Designing a minibinder against the transcriptional activator RinA

How do you cover a helical surface where greasy side chains sit among charged ones? At this site on RinA, valine, leucine, isoleucine and tyrosine lie close to lysines, arginines and acids, so a binder has to bury nonpolar surface without stranding a charge. All structures and binding effects here are computed, not measured.

The target sequence is MTKKKYGLKLSTVRKLEDELCDYPNYHKQLEDLRSEIMTPWIPTDTNIGGEFVPSNTSKTEMAVTNYLCSIRRGKILEFKSAIERIINSSSRKEREFIQEYYFNKKELVKVCVDIHISDRTAHRIKRKIISRLAEELGED

The starting 75-residue minibinder is SPDDYDYSRSLLAIADILARFLFEGVDREKFARELRRVMRRSSKKDPLKAFVENAMKKLFFSKDNKKFVREVVDQ

Co-folded model of the target and the binder:
Amino acid sequence: MTKKKYGLKLSTVRKLEDELCDYPNYHKQLEDLRSEIMTPWIPTDTNIGGEFVPSNTSKTEMAVTNYLCSIRRGKILEFKSAIERIINSSSRKEREFIQEYYFNKKELVKVCVDIHISDRTAHRIKRKIISRLAEELGED
Amino acid sequence: SPDDYDYSRSLLAIADILARFLFEGVDREKFARELRRVMRRSSKKDPLKAFVENAMKKLFFSKDNKKFVREVVDQ
């Protein structure tokens, strides 16, 4: 039986929270992925002098890596857009929660103290943010 | 050679497993079963472990997810 939280699969909730935590890094990640896709490394032996013909295994690793990076870039852009829409439609207190809990990765108890909310309110905000993000992305 | 073919098949399987875990939210228990199966049947475990590590870095896996995947691969 698949465990659920907020009416979503637990694995979905974990994924969405991981992406929220990663949002401050998206700019750098997109730069890194762009560089990787446009100028992929020659696999293995890059320190040996530069006229190395890659093996078939190296070509497969490069192709698979490029494929994964391409998909990851598309997903980051999708998450970035959805998260920004959530932030823009959130109340001031909800935006403070997103900043401190997800972006600054503070422990929940510390966030509650710092922005003056109860534990119950914090969990209500978490549920609301995750549910809205799932809805924006068509997740279940 | 057969070893090169088997290694390439393992890479493609691992890529699919990682993609589904990261992008589709496949639960950890299912992910671990699938990844262990590929790792255990492969004769080239060390290159596959290195590939998994590199892929996790390039796909920006969280610290927690990287720790989990490493534990799975080492079993």
């Amino acid at each position: 039986m698949t465990k659920k939280k907020y009416g979503l699969k637990l694995s979905t909730v974990r994924k969405l929270e991981d992406e929220l935590c990663d949002y401050p890094n998206y700019h750098k990640q997109l730069e890194d992925l762009r560089s990787e896709i446009m100028t992929p490394w020659i696999p293995t032996d890059t320190n040996i002098g530069g006229e190395f013909v890659p093996s078939n295994t190296s070509k497969t690793e490069m192709a698979v890596t490029n494929y994964l990076c391409s998909i990851r870039r598309g997903k980051i852009l999708e998450f970035k857009s959805a998260i920004e829409r959530i932030i823009n439609s959130s109340s001031r207190k909800e935006r403070e929660f997103i900043q401190e809990y997800y972006f600054n990765k503070k422990e929940l108890v510390k966030v509650c103290v710092d922005i003056h909310i109860s534990d119950r309110t914090a969990h209500r905000i978490k549920r609301k943010i995750i549910s809205r993000l799932a809805e924006e992305l068509g997740e279940d | 050679s057969p070893d090169d073919y088997d290694y390439s098949r393992s890479l493609l399987a691992i890529a699919d497993i990682l993609a589904r875990f990261l992008f589709e939210g496949v639960d950890r228990e299912k992910f671990a079963r699938e990844l262990r199966r590929v790792m255990r049947r492969s004769s080239k475990k060390d290159p596959l472990k290195a590939f998994v590590e590199n892929a996790m870095k390039k796909l920006f896996f969280s610290k927690d997810n990287k720790k989990f995947v490493r534990e799975v691969v080492d079993q």

Mutations always refer to the binder. Each variant is compared with the parent sequence, meaning the best design up to that point.

We begin with Ser8Val and Gly25Ala. Ser8, in the first helix, grazes target Thr60, while Gly25, in the following loop, makes a backbone hydrogen bond to target Ser11. Predicted affinity increases, and both mutations are kept. Val8 packs on Thr60, and Ala25 retains the bond while adding contact with target Thr12 and Lys15. The extra nonpolar surface probably helps, though the pose also shifts.

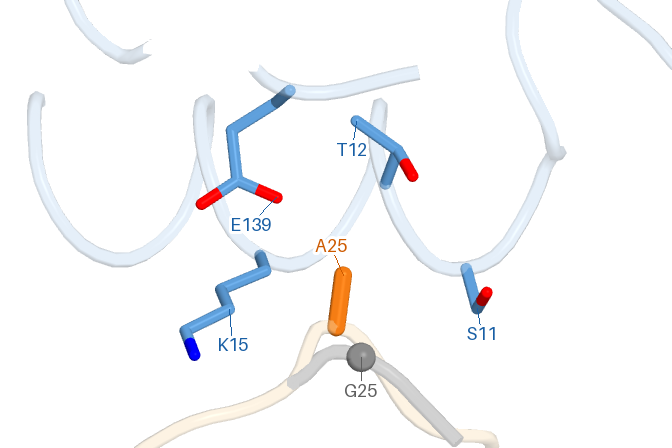
Gly25Ala near target Ser11, Thr12 and Lys15, with the old residue gray, the new one orange and the target's residues blue. In every panel, a dashed line is a polar contact in that particular model; the text counts only contacts that most of the models share.

Next come Phe23Leu, Pro47Arg and Asp64Ser. Phe23 lies against target Ile71 and Lys75; the other two have no lasting contact. Computed binding goes up, making this the parent sequence. Leu23 stays on Ile71, and Ser64 brushes target Asp18. Arg47, in the third helix, hydrogen-bonds to target Thr57 and Ser58 and forms a salt bridge with target Glu61. That network is a plausible contributor, but it is not tested alone.

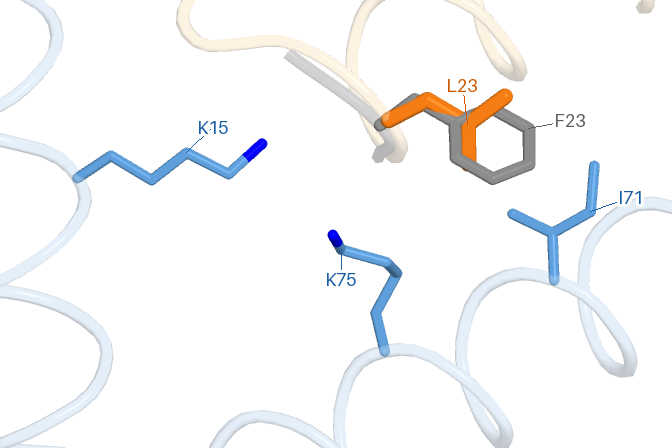
Phe23Leu beside target Lys15, Ile71 and Lys75.

Tyr7Arg, Val8Leu and Phe61Ala alter a tyrosine that rests on target Thr57 and hydrogen-bonds to Glu61, a valine on target Thr57 and Thr60, and a loop residue on target Gln29. Predicted affinity is about the same, so the parent stays. Arg7 hydrogen-bonds to Thr57 instead, while Leu8 and Ala61 make only glancing contact. A new bond from binder Ser62 to target Asp22 may help offset the lost packing.

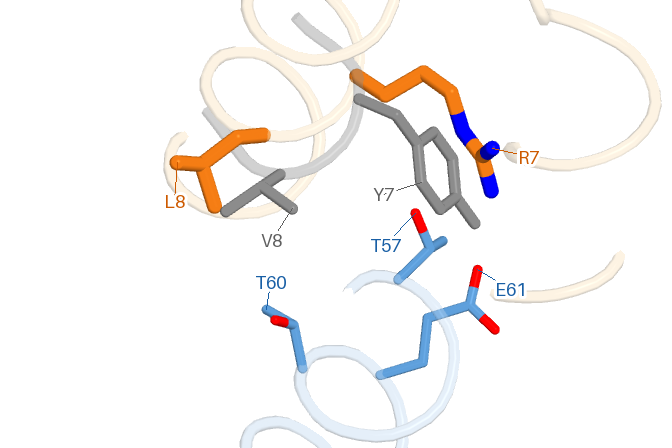
Tyr7Arg and Val8Leu near target Thr57, Thr60 and Glu61.

Another variant combines Ala19Tyr, Leu22Phe and Phe51Glu. On the target, Ala19 touches Tyr67, Leu22 packs among Leu68, Ile71 and Arg72, and Phe51 covers Glu61 and Val64. The predicted effect is strongly negative. Tyr19 moves to Ile71, Phe22 keeps only Arg72, and Glu51 leaves Val64 while placing its charge beside Glu61. Repulsion and poorly fitting rings could both contribute.

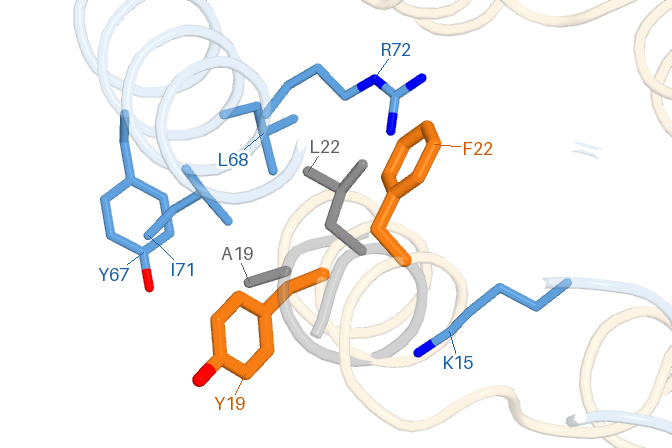
Leu22Phe and Ala19Tyr with target Tyr67, Leu68, Ile71 and Arg72.

Tyr7Lys and Phe61Val replace the rings that meet target Thr57 and Glu61, and target Gln29, respectively. Computed binding goes down. Lys7 touches Thr57 without bonding to Glu61, and Val61 loses contact. Unlike arginine, lysine finds no replacement hydrogen bond, which may explain the difference.

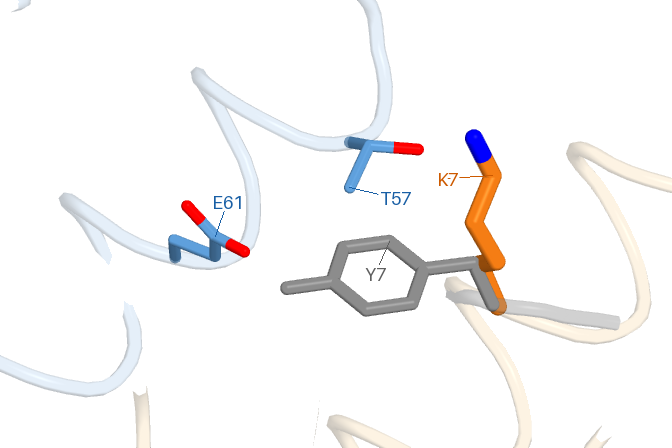
Tyr7Lys beside target Thr57 and Glu61.

With Val8Asn and Leu18Arg, the outgoing side chains sit on target Thr57 and Thr60, and on target Leu68. Predicted affinity decreases sharply. The new residues reach the same partners, but binder Leu22 loses Leu68 and the salt bridge from binder Arg28 to target Asp18 disappears. Pressing a charged side chain against a leucine is probably costly, and Asn8 may add to the penalty.

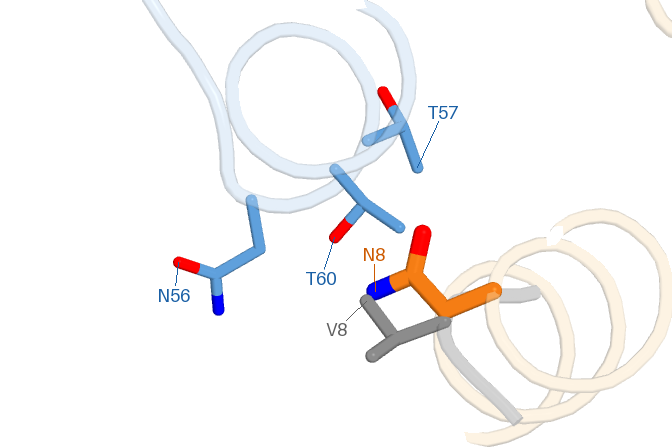
Val8Asn near target Asn56, Thr57 and Thr60.

Arg47Lys and Phe61Ser change the arginine bonded to target Thr57, Ser58 and Glu61 and the ring on target Gln29. The predicted effect is neutral. Both new side chains only skim the target, and binder Ser62 again bonds to target Asp22. The Arg47 network therefore seems less important than it looks, unless that new bond compensates.

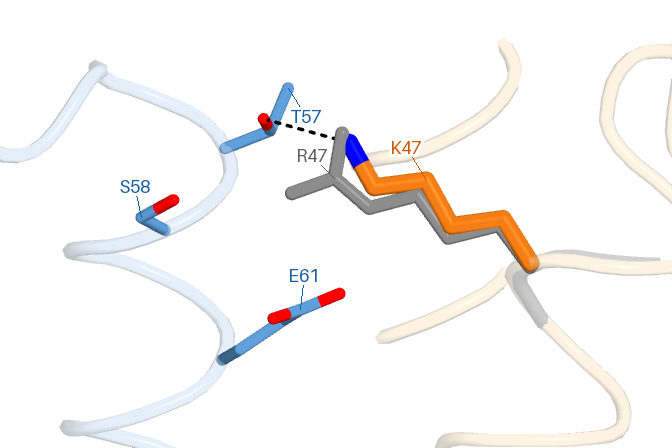
Arg47Lys with target Thr57, Ser58 and Glu61.

Now take Leu22Ala, Ala25Gln and Asn65Leu. Leu22 sits among target Leu68, Ile71 and Arg72, Ala25 lies against target Ser11, Thr12 and Lys15, and Asn65 grazes target Asp18. Computed binding goes down a long way. Ala22 scarcely reaches the surface, and neither Gln25 nor Leu65 holds a contact. Alanine is likely too short at 22, and glutamine may be too long at 25.

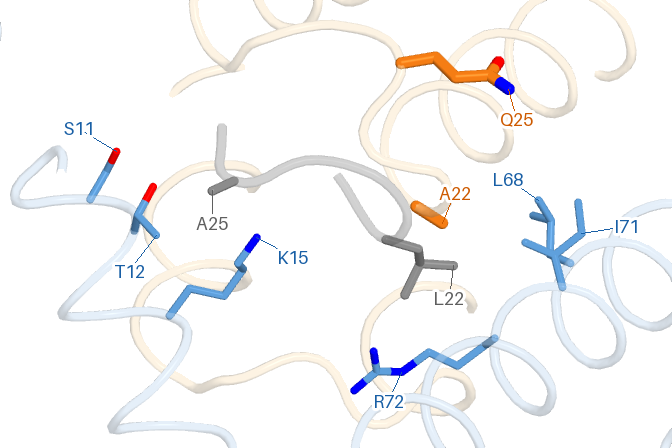
Leu22Ala and Ala25Gln near target Ser11, Thr12, Lys15, Leu68, Ile71 and Arg72.

Leu22Tyr, Ala25Thr and Phe61Tyr revisit the same leucine and alanine, along with the ring on target Gln29. Here predicted affinity decreases. Tyr22 packs on target Ile71, Arg72 and Lys75 and hydrogen-bonds to Arg72, but gives up Leu68 and a backbone bond to target Lys15. Thr25 disengages, while Tyr61 stays on Gln29. Added bulk may keep the end of the first helix from seating closely.

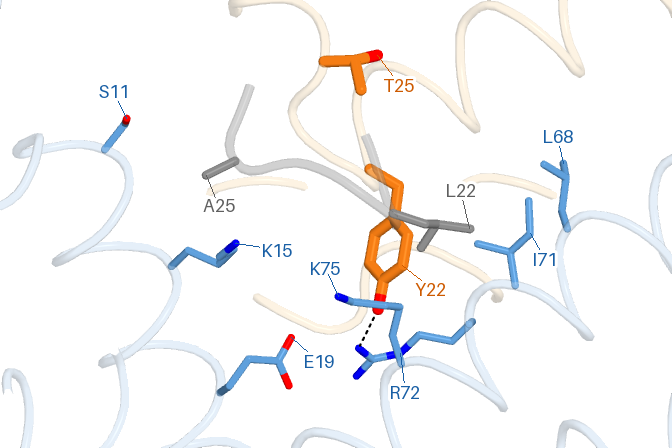
Leu22Tyr and Ala25Thr near target Ser11, Lys15, Leu68, Ile71, Arg72 and Lys75.

Leu18Lys and Arg47Pro remove the leucine on target Leu68 and the arginine paired with target Glu61. The predicted effect is strongly negative. No reliable pose emerges, so new contacts cannot be read. Since earlier designs manage with Pro47, the charge at 18 is the likelier cause.

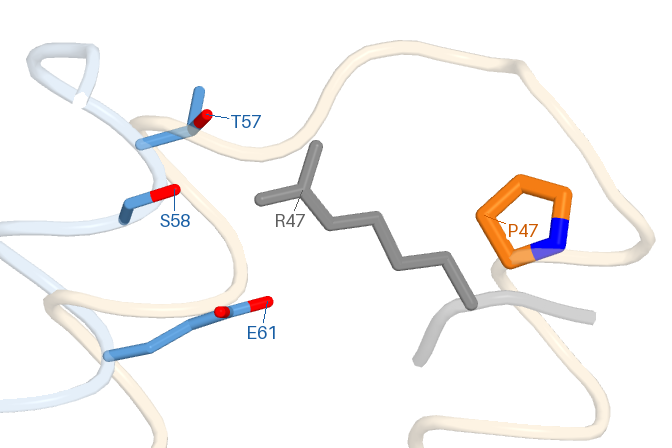
Arg47Pro near target Thr57, Ser58 and Glu61, with the variant overlaid on the parent's pose.

In Glu24Gln and Asn65Arg, the original residues make a backbone bond to target Lys15 and light contact with target Asp18. Computed binding holds level. Arg65, in the fourth helix, forms salt bridges with target Asp18, Glu19 and Asp22 but also approaches target Arg72, and Gln24 loses the backbone bond. These effects may cancel, and exposed salt bridges often yield little because water competes for the charges.

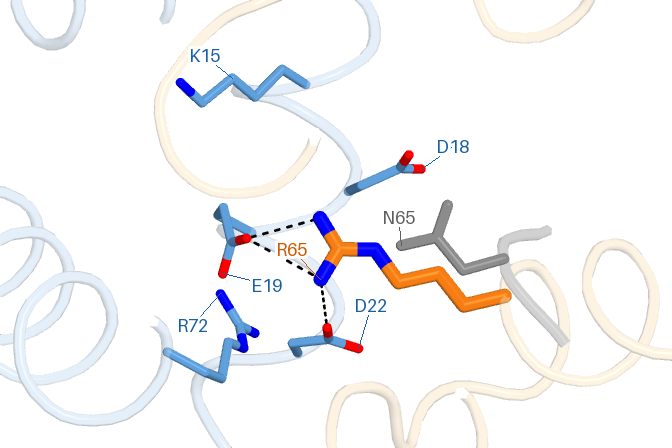
Asn65Arg among target Asp18, Glu19, Asp22 and Arg72.

Ala15Gly, Ala25Pro and Phe61Pro affect contacts with target Val64, the target's Ser11 to Lys15 stretch, and target Gln29. Predicted affinity is essentially unchanged. Gly15 barely reaches Val64, Pro25 keeps only Lys15, and Pro61 stays on Gln29. Backbone bonds to Lys15 are also lost, and the contacts do not explain why this is tolerated.

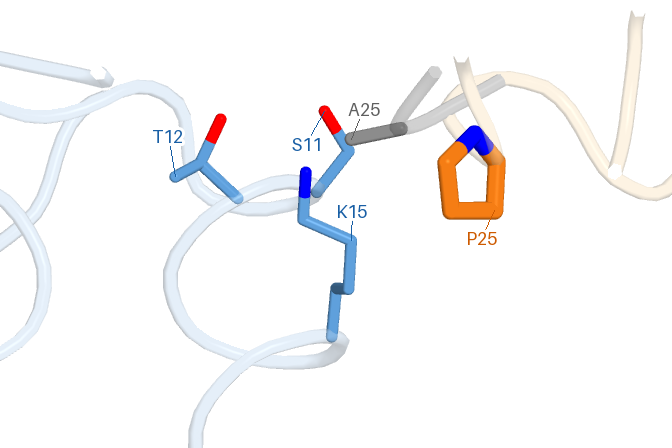
Ala25Pro beside target Ser11, Thr12 and Lys15.

Leu22Ala returns with Phe61Leu, changing the residues on target Leu68, Ile71 and Arg72 and on target Gln29. Predicted affinity decreases steeply. Ala22 retains just its backbone bond to target Lys15, Leu61 makes no stable contact, and binder Ala15, Leu18 and Ala19 lose their packing. As position 61 accepts small residues elsewhere, this suggests that the side chain at 22 helps anchor the whole helix.

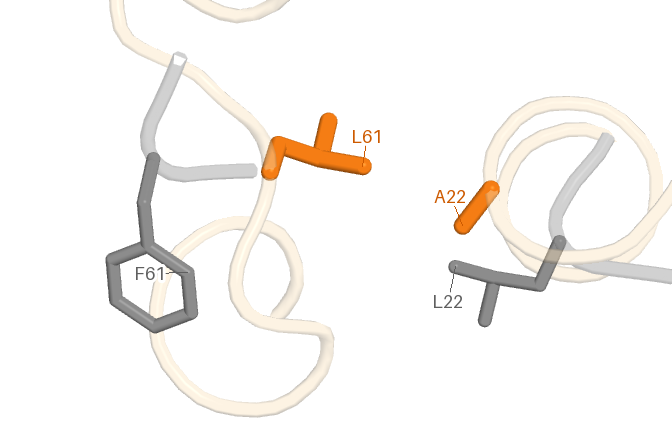
Leu22Ala and Phe61Leu with the parent overlaid on the variant's pose, and no target residue near enough to draw.

Leu18Ile and Leu22Val change two leucines that both touch target Leu68, with Leu22 also on Ile71 and Arg72. The predicted effect is positive, and the pair enters the parent sequence. Ile18 holds Leu68, while Val22 packs on target Ile71, Arg72 and Lys75 and preserves the backbone bond to Lys15. Binder Leu23 and Phe60 gain contact with Lys75 and Arg72, respectively. Compact branched side chains may fit more snugly, though neither mutation is isolated.

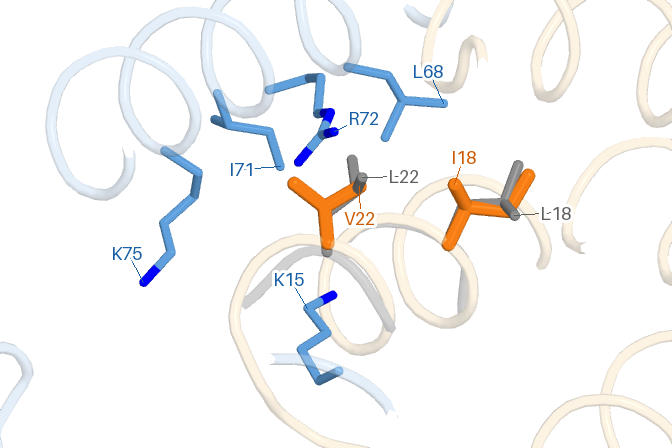
Leu22Val and Leu18Ile against target Lys15, Leu68, Ile71, Arg72 and Lys75.

Consider Tyr7Lys, Leu11Gln and Ser62Lys. Tyr7 meets target Thr57 and Glu61, Leu11 packs on target Thr60 and Glu61, and Ser62 brushes target Asp22. Computed binding goes down substantially. Lys7 again misses Glu61, Gln11 hydrogen-bonds to it, and Lys62 touches Asp22. The new bond probably cannot repay the loss of nonpolar cover, and packing loosens farther along the helix.

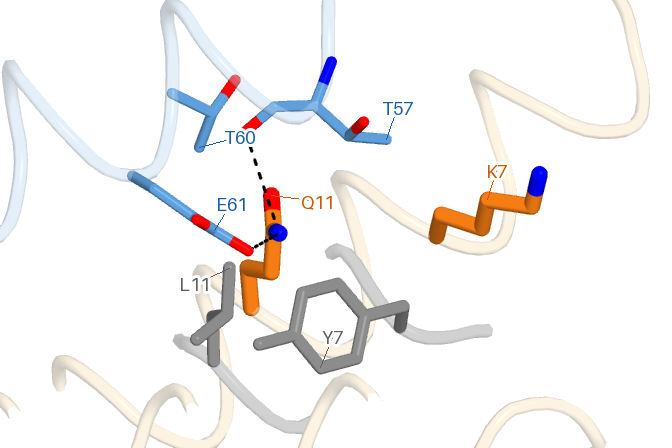
Leu11Gln and Tyr7Lys near target Thr57, Thr60 and Glu61.

Ala25Pro and Phe60Asn replace the alanine beside target Ser11, Thr12 and Lys15 and a loop ring on target Arg72. The predicted effect is negative. Pro25 packs there without the bond to Ser11, Asn60 meets target Gln29 instead, and binder Leu59 loses its backbone bond to Arg72. Pro25 appeared in a neutral variant, so losing Phe60 is the more likely cause.

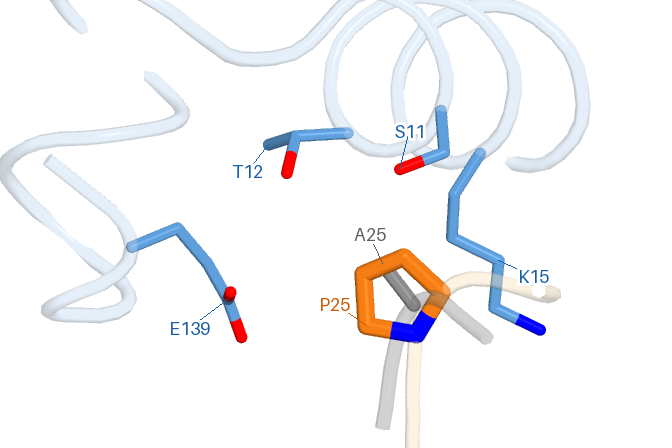
Ala25Pro near target Ser11, Thr12 and Lys15.

The best design carries Ser8Val, Leu18Ile, Leu22Val, Phe23Leu, Gly25Ala, Pro47Arg and Asp64Ser. Its predicted affinity is far higher than that of the start, and its interface is modelled with confidence.

Its sequence is SPDDYDYVRSLLAIADIIARFVLEAVDREKFARELRRVMRRSSKKDRLKAFVENAMKKLFFSKSNKKFVREVVDQ

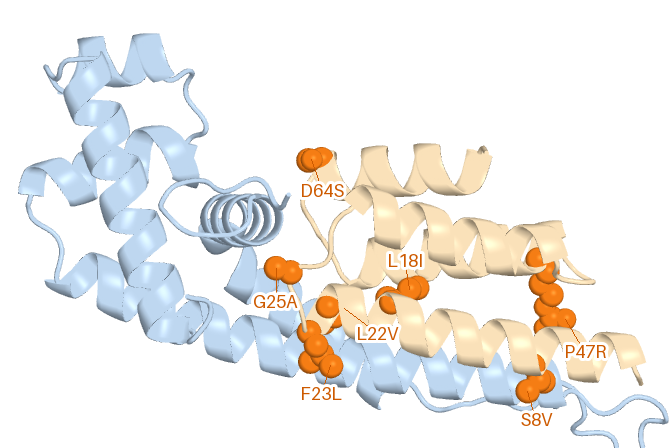
The final complex, with the target pale blue, the binder pale orange and the side chains that differ from the start as orange spheres.

For this target, the predictions favor a nonpolar face on the binder's first helix. Ile18, Val22 and Leu23 cover the target surface from Leu68 to Lys75, and medium aliphatic side chains suit them. Tyr7, Val8 and Leu11 cover target Thr57, Thr60 and Glu61, with binder Phe51 on target Val64 and binder Leu59 and Phe60 against target Arg72. Alanine suits binder position 25, whereas 47, 61 and 65 appear more forgiving, and extra salt bridges do not reliably improve predicted binding.

With the caution that the mutations all come in groups, the predictions argue against a charge at binder position 18, alanine or an aromatic ring at 22, glutamine or threonine at 25, lysine at 7, and polar replacements at 11, 51 or 60, especially an acid facing target Glu61.